# A nanobody at the surface of a bacterial lysozyme

The target was a lysozyme from Pseudomonadota.

Target sequence: MADFPWDQVVKDLSVFEGRFSYMYLDTVGCVTVGVGKMLPDAAAARKLPFVDRVTGSAATADDIANDFASVKKQTAGLLASKYKPFTKIDLPDTEIDKLLLAEAEDFDGQVRRNFSGYDDYPVDARRVILDMAFNLGMGGLLKFKKFKAAAEAHDWATAAAECKRGGIQQSRNDWAKNLLLEVAQAG

Starting nanobody (both chains numbered sequentially, without an antibody scheme): EVQLQASGGGFVQPGGSLRLSCAASGYPFSIPIMGWFRQAPGKEREFVSAIYLRREGYTYYADSVKGRFTISRDNSKNTVYLQMNSLRAEDTATYYCAPMPPYFQEGDLEELDYWGQGTQVTVSS

Backbone model:
Amino acid sequence: MADFPWDQVVKDLSVFEGRFSYMYLDTVGCVTVGVGKMLPDAAAARKLPFVDRVTGSAATADDIANDFASVKKQTAGLLASKYKPFTKIDLPDTEIDKLLLAEAEDFDGQVRRNFSGYDDYPVDARRVILDMAFNLGMGGLLKFKKFKAAAEAHDWATAAAECKRGGIQQSRNDWAKNLLLEVAQAG
Amino acid sequence: EVQLQASGGGFVQPGGSLRLSCAASGYPFSIPIMGWFRQAPGKEREFVSAIYLRREGYTYYADSVKGRFTISRDNSKNTVYLQMNSLRAEDTATYYCAPMPPYFQEGDLEELDYWGQGTQVTVSS
């Protein structure tokens, strides 16, 4: 069996969750960076290896605190791109990937503990389940009881019919549904 | 078909309180972020409050309502509430709830599943 396609998972999540090297406000007004990495306070931000956007030099603790504060005081609900001018530092792509992969791997472990037979699922079904876990959290994913039962039964046509999420882009829902339908047809 | 239903509006005197509810009907599904919006006659729709349903303790309030309104959730009922205290005449509006993407980019609001029917809040002296 081929290795699990973690590079593709990172790429997919970057597209669906958004990917930003600068700090911005999410739709709840939380300071966020990378691929949906929420920063509850300046101390959380200071743990990340930001660099000066112009020089590439390591950002100081003061640089990080200043960008955090500058973003935090803005109005939520703007396009994510509108926050960039309030910032001077970036999180390097390699660090964004590292954080995203660690979080995705943590969700993979959580899914494995809750979905019977997970390691025997088709790779593309696991990609969809991971996307759902990342987006909804495990608590949200586990509310999809018909989806879970279908997945555990390898009934990927039913899983495709039961995977729709509220409040996300139609393209993301279509992606998940269509991928599971492809899995169903291959079997 | 899926709807988010805002309810609990009404007529109240200035300084009064109301509690709005937002619940899924027809098809239960998990919603990671919920937002409250309002629109007064002749005005643009205004973002009021949001709550991150995936994790506790993360809420947002527009400056115009901060300190007076409280957003909360009841996970057992898949319901979000907006407790509105110290109501003022300028709070008069139709209030809507909607699921939210994690960030906004151009076109995202056109992709939201619905806005639903709102609930009218009227604050009158």
């Amino acid at each position: 069996m081929a290795d699990f396609p973690w590079d593709q998972v990172v790429k997919d999540l970057s597209v669906f969750e958004g990917r930003f090297s600068y700090m911005y406000l999410d739709t709840v007004g939380c300071v966020t960076v990378g691929v949906g990495k929420m920063l509850p306070d300046a101390a959380a931000a200071r743990k990340l290896p930001f660099v000066d956007r112009v020089t590439g030099s390591a950002a100081t603790a003061d640089d990080i605190a200043n960008d955090f504060a500058s973003v935090k005081k803005q109005t939520a609900g703007l396009l994510a791109s509108k926050y960039k001018p309030f910032t001077k530092i970036d999180l390097p792509d390699t660090e964004i990937d590292k954080l995203l992969l660690a979080e995705a791997e943590d969700f993979d472990g959580q899914v494995r503990r809750n979905f019977s037979g997970y390691d025997d699922y088709p790779v593309d079904a696991r990609r969809v389940i991971l996307d759902m876990a990342f987006n909804l959290g495990m608590g949200g994913l586990l509310k999809f009881k018909k989806f879970k039962a279908a997945a555990e039964a390898h009934d990927w046509a039913t899983a495709a019919a039961e995977c729709k999420r509220g409040g996300i882009q139609q393209s993301r829902n279509d992606w998940a549904k269509n991928l599971l339908l492809e899995v169903a047809q291959a079997g | 078909e899926v709807q988010l239903q805002a309810s609990g509006g009404g007529f109240v005197q200035p300084g009064g309180s109301l509690r709005l509810s937002c619940a899924a009907s027809g098809y239960p599904f998990s919603i990671p972020i919920m937002g409250w919006f309002r629109q007064a006659p002749g005005k643009e729709r205004e973002f009021v409050s949001a709550i991150y349903l995936r994790r506790e303790g993360y809420t947002y309030y527009a400056d115009s309502v901060k300190g007076r309104f409280t957003i909360s959730r009841d996970n057992s009922k898949n319901t979000v509430y907006l407790q509105m205290n110290s109501l003022r005449a300028e709070d008069t509006a139709t209030y809507y709830c909607a699921p939210m993407p994690p960030y906004f980019q151009e076109g995202d609001l056109e992709e939201l599943d619905y806005w639903g029917q709102g609930t009218q809040v009227t604050v009158s002296s």

All structures and binding outcomes here were estimated by computation, and none was measured.

## CDR loops near the target's T27 and L136

With P32K+Q105Y, the nanobody was predicted to bind worse. In the starting design, the first template, P32 of CDR1 had rested against the target's L136, while Q105 of CDR3 had grazed its L79. The mutant could not be docked reliably, so neither mutation could be singled out.

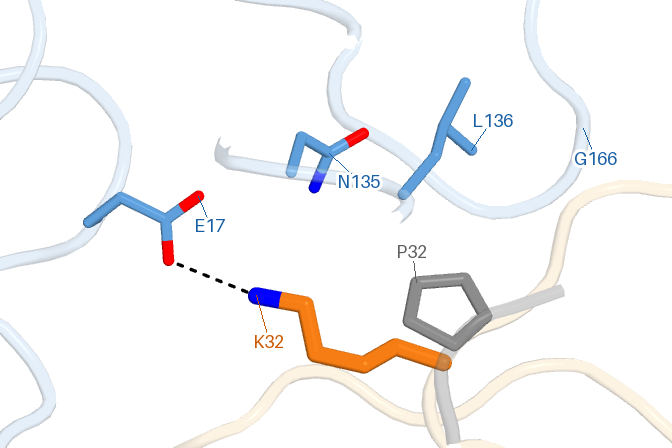
P32K near target E17, N135, L136 and G166, with the old side chain gray, the new one orange and the target blue. Here and below, any dashes link polar atoms that lie close in one sampled model; some don't hold up in repeat predictions, and the text doesn't count them.

For F29D+P102R, the computed verdict was an improved binder. Position 29 in CDR1 had no stable contact before or after. In CDR3, R102 kept proline's backbone hydrogen bonding to the target's T27 and added a salt bridge to its E17. That charge pairing plausibly helped, although it was not tested alone. This mutant became the template.

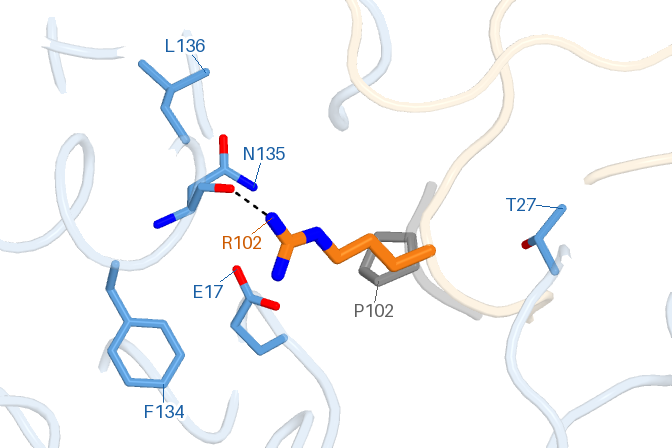
P102R with target E17, T27 and F134 to L136.

Introduced into this template, F104Y+Q105Y gave a severely compromised predicted affinity. F104 had nestled against the target's T27, G77 and L79, with a backbone hydrogen bond to A80; Q105 had brushed its L79 and Q169. No trustworthy complex emerged to show what the tyrosines did.

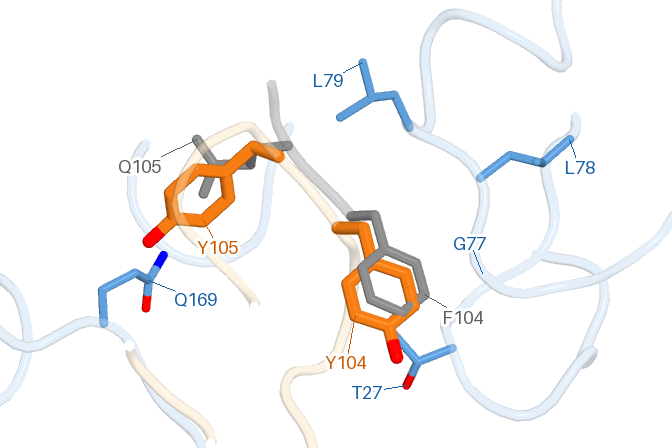
F104Y+Q105Y with target T27, G77 to L79 and Q169.

When R54G+L109S was made, modelled binding was far worse. R54 in CDR2 had leaned on the target's L136 and hydrogen-bonded to its backbone, whereas L109 in CDR3 had no lasting partner. The mutant's placement was uncertain, but losing the arginine side chain seemed the likelier cause.

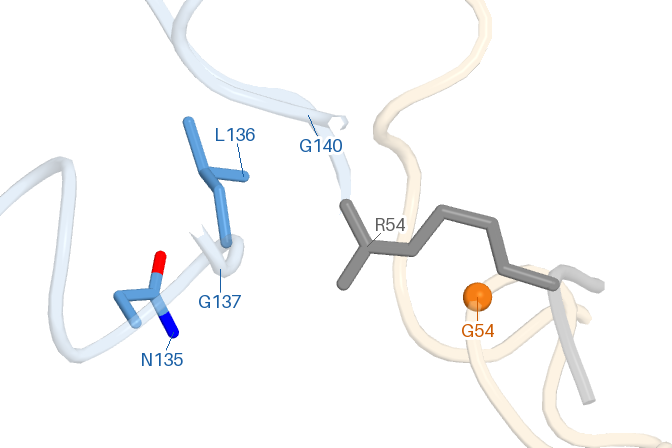
R54G with target N135 to G137 and G140.

The Y27T+S30Q+A50V mutant was predicted to be badly impaired. In CDR1, Y27 had lain against the target's K164 and S30 had skimmed its L136, F144 and G166; A50 in CDR2 had just reached its T27 and V28. Lost aromatic packing or added bulk could have been responsible, but no dependable model distinguished them.

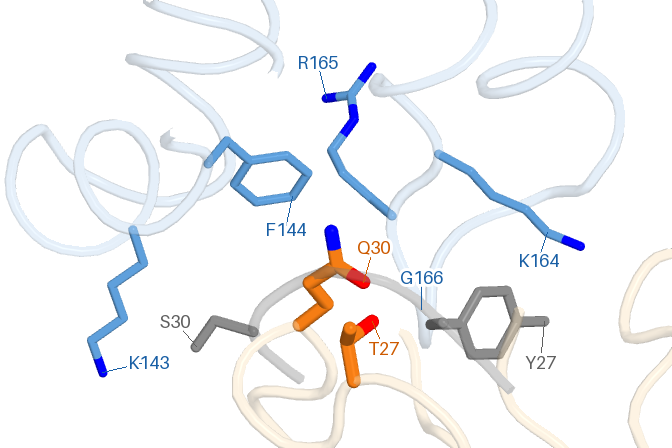
S30Q and Y27T with target K143, F144 and K164 to G166.

Placed in CDR1, S30N+I31H+I33V sharply lowered the expected affinity and left the binding orientation unresolved. S30 and I31 had made only glancing contacts around the target's G166, while I33 had packed against its T27. Valine, one carbon shorter, may have filled that space less well.

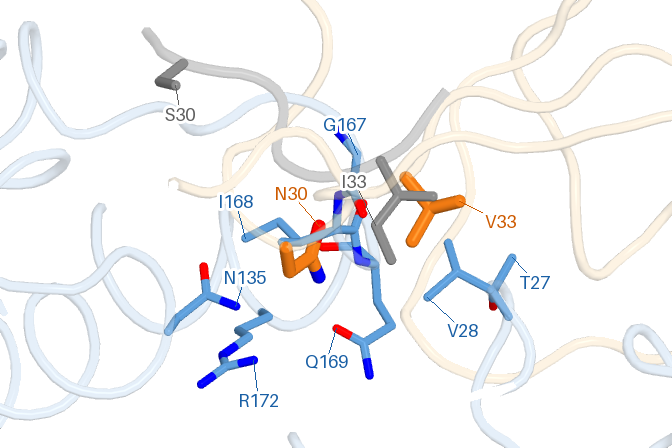
S30N and I33V laid onto the earlier pose, with target T27, V28, N135 and G167 to Q169.

With D29Q+M100Y+R102E, the nanobody was expected to bind far worse. D29 had lacked a steady partner, M100 in CDR3 had touched the target's T27, and R102 had paired with its E17. No convincing complex formed in the model. Glutamate would have faced a like charge, a reasonable but unisolated explanation.

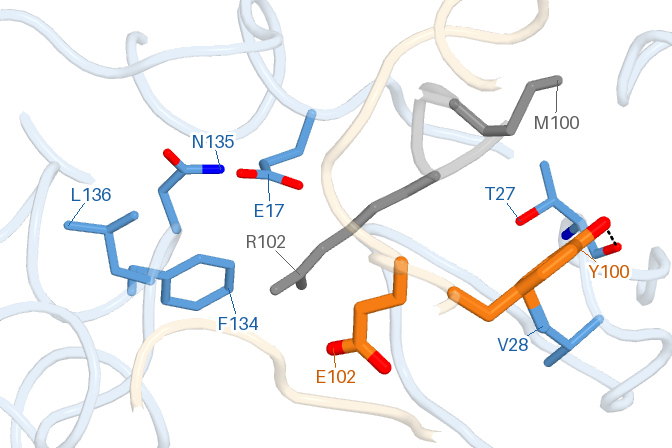
R102E and M100Y with target E17, T27, V28 and F134 to L136.

For P28R+S30Y+I33L, the prediction was a heavily impaired binder, again without a reliable orientation. P28 had been free of stable contacts, S30 had sat lightly by the target's G166, and I33 had met its T27. Every enlargement of S30 so far had accompanied a loss, suggesting limited room, though other mutations were always present.

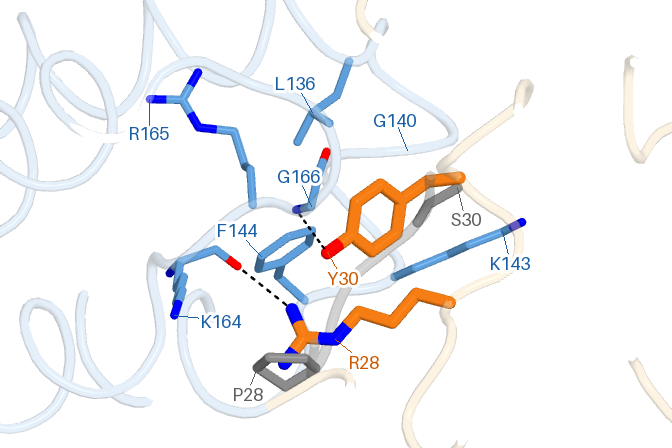
S30Y and P28R with target L136, G140, K143, F144 and K164 to G166.

## CDR3 and the target's G166 to S171 stretch

Introduced together, P32K+F104Y+L109P improved the predicted affinity. P32 had only grazed the target's G166, whereas the longer K32 donated a hydrogen bond to the backbone of its N135. Y104 preserved the phenylalanine's contacts. P109, unlike the leucine, brushed the target's Q169 and Q170, and the binder's D108 and E110 gained contacts nearby, perhaps because proline stiffened the loop.

P32K and F104Y had each appeared in a losing mutant, so their effects seemed to depend on context. All three mutations entered the template.

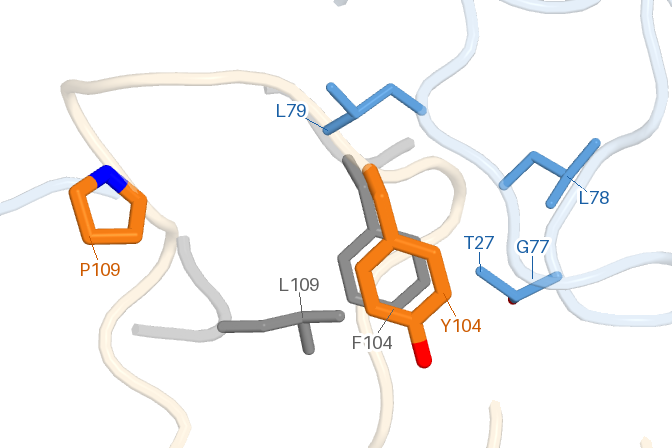
F104Y and L109P with target T27 and G77 to L79.

When S30Y+R102N+P109G was made, computed binding was far worse, with no credible placement. S30 had by now hydrogen-bonded to the backbone of the target's G166 and G167, R102 had bridged to its E17, and P109 had lightly touched its Q169 and Q170. The mutant added bulk, removed a charge and loosened the loop at once, and any of these could have mattered.

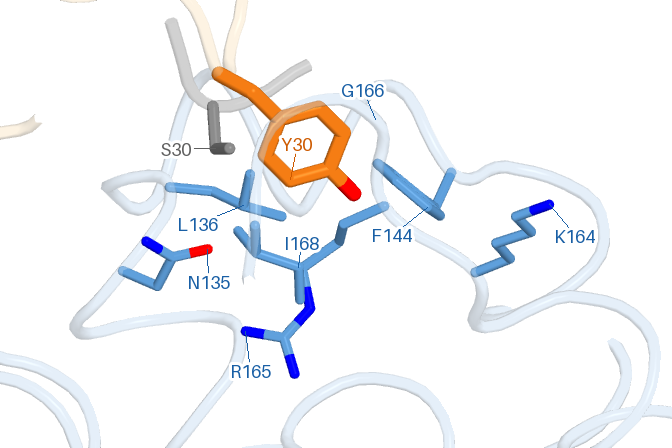
S30Y laid onto the earlier pose, with target N135, L136, F144 and K164 to G166.

For E110S alone, the modelled verdict was an improved binder. The CDR3 glutamate had lain against the target's I168 and Q169, while serine made no persistent contact. The binder's D108 also lost contacts, but S30 reached the target's R165 and R102 engaged its G36. The smaller residue may have let the loops settle differently; the contacts gave no direct explanation. E110S was carried forward.

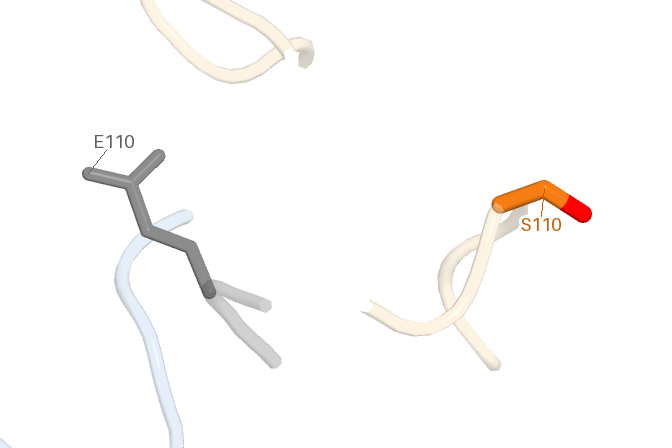
E110S, with the old binder laid onto the new pose and no target residue close enough to draw.

Placed in CDR3, L112Y greatly reduced the expected affinity. Leucine had no regular partner, whereas tyrosine pressed against the target's G167. The binder's Y103 gained contact with target A80, and its D29 lost target K143. These shifts did not account for so large a drop, but they showed that a new contact need not help.

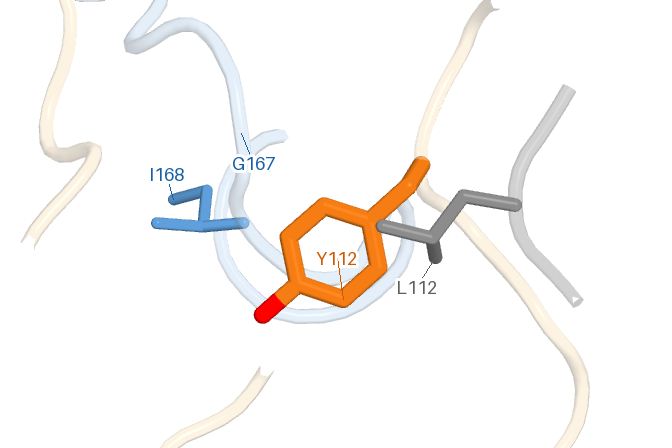
L112Y with target G167 and I168.

## The aromatic tip of CDR3 and the flanking loops

With I51F+Y58T+Q105Y, the nanobody was predicted to bind better. In CDR2, F51 gave up isoleucine's faint contact with the target's V28, and T58 kept only a trace of tyrosine's packing on its C30 and M38. Where Q105 had merely brushed target L79, Y105 lay against E17, G18 and F20 and hydrogen-bonded to Q169 and the backbone of F16 and E17.

Tyrosine's flat ring and polar tip suited that mixed surface, although Q105Y was never isolated and had featured in two losing mutants. The binder also shifted, bringing D29 against the target's L136, R165 and G166. This mutant became the template.

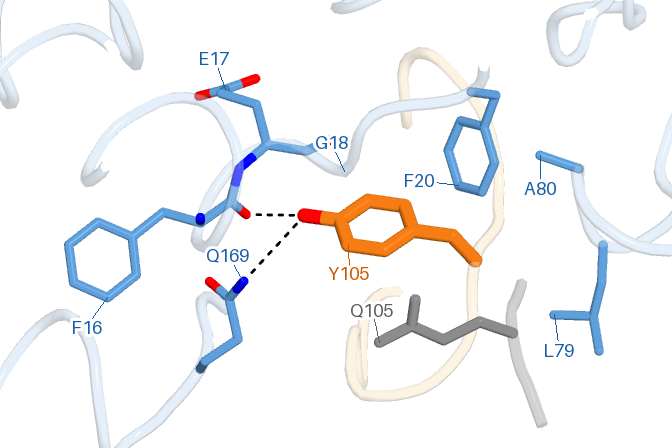
Q105Y with target F16 to G18, F20, L79, A80 and Q169.

The computed verdict on Y104W was a severely impaired binder. Tyrosine had fitted against the target's T27, G77 and L79 and bonded to A80 through its backbone. The mutant bound in a different orientation, with tryptophan at the target's G166 and G167. A site that had accommodated phenylalanine and tyrosine was probably too tight for a double ring.

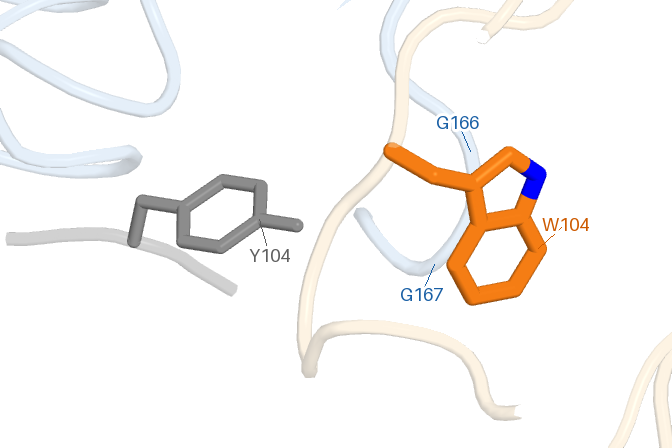
Y104W with target G166 and G167, the old binder laid onto the new pose.

Introduced together, S30R+Y52F+Y103R left the predicted affinity far lower and the complex ill-defined. S30 had hugged the target's G166 and G167. Y52 in CDR2 had hydrogen-bonded to its D26, which phenylalanine's side chain could not do. Y103 in CDR3 had packed against its Y24, D26 and G36 and bonded to the E17 backbone. Each mutation was a plausible culprit.

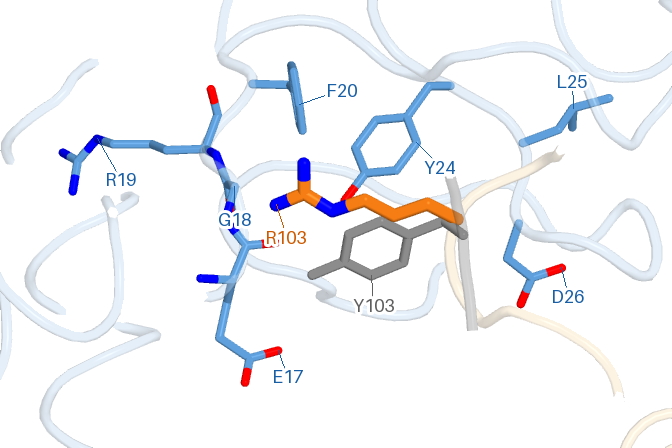
Y103R laid onto the earlier pose, with target E17 to F20 and Y24 to D26.

When D29Y was made, modelled binding was far worse. Aspartate had tucked against the target's L136, F144, R165 and G166, hydrogen-bonding to the G166 backbone. Tyrosine touched only G167, and the binder's K32 lost its bond to target N135. The ring likely displaced CDR1 from its close fit.

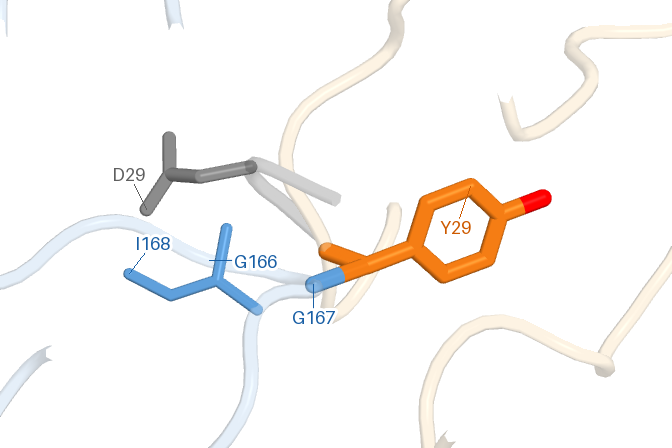
D29Y with target G166 to I168, the old binder laid onto the new pose.

## What the predictions favored

The best design carried F29D+P32K+I51F+Y58T+P102R+F104Y+Q105Y+L109P+E110S. It was predicted to bind far better than the starting nanobody, through a confidently modelled interface.

Its sequence: EVQLQASGGGFVQPGGSLRLSCAASGYPDSIKIMGWFRQAPGKEREFVSAFYLRREGTTYYADSVKGRFTISRDNSKNTVYLQMNSLRAEDTATYYCAPMPRYYYEGDPSELDYWGQGTQVTVSS

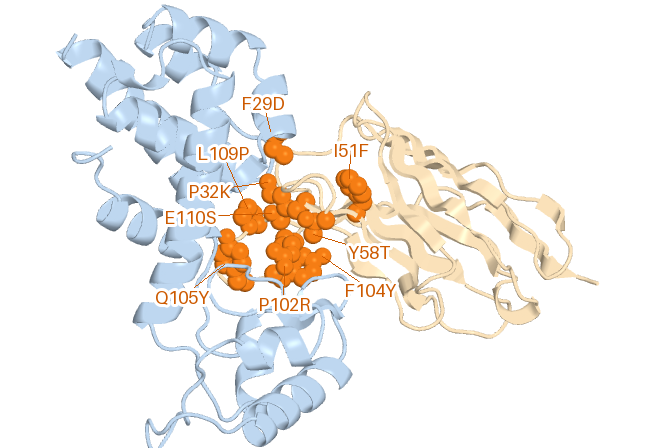
The whole final complex, with the target pale blue, the binder pale orange and side chains differing from the start as orange spheres.

The predictions favored a CDR3 whose backbone at 101 and 102 bonded to the target's T27, with arginine at 102 near its acidic E17 and D26; the final salt bridge was to D26. Single aromatic rings followed: Y103 by the target's Y24 and G36, Y104 by its G77 and L79, and Y105 by its G18 and F20. Further along, the best design had proline at 109, against target I168 and Q169, and serine was preferred to glutamate at 110.

In CDR1, the models favored compact polar residues at 29 and 30, beside the target's G166, and lysine at 32, reaching its N135. CDR2 supplied the Y52 hydroxyl for target D26, and R54 and R55 for salt bridges to target E103. Most of these preferences rested on combined mutations or modelled contacts.

The clearest things to avoid, each predicted to be very costly alone, were tyrosine at 29 or 112 and tryptophan at 104. Combined mutants also argued, less directly, against enlarging S30 or removing the positive charge at 54 or 102.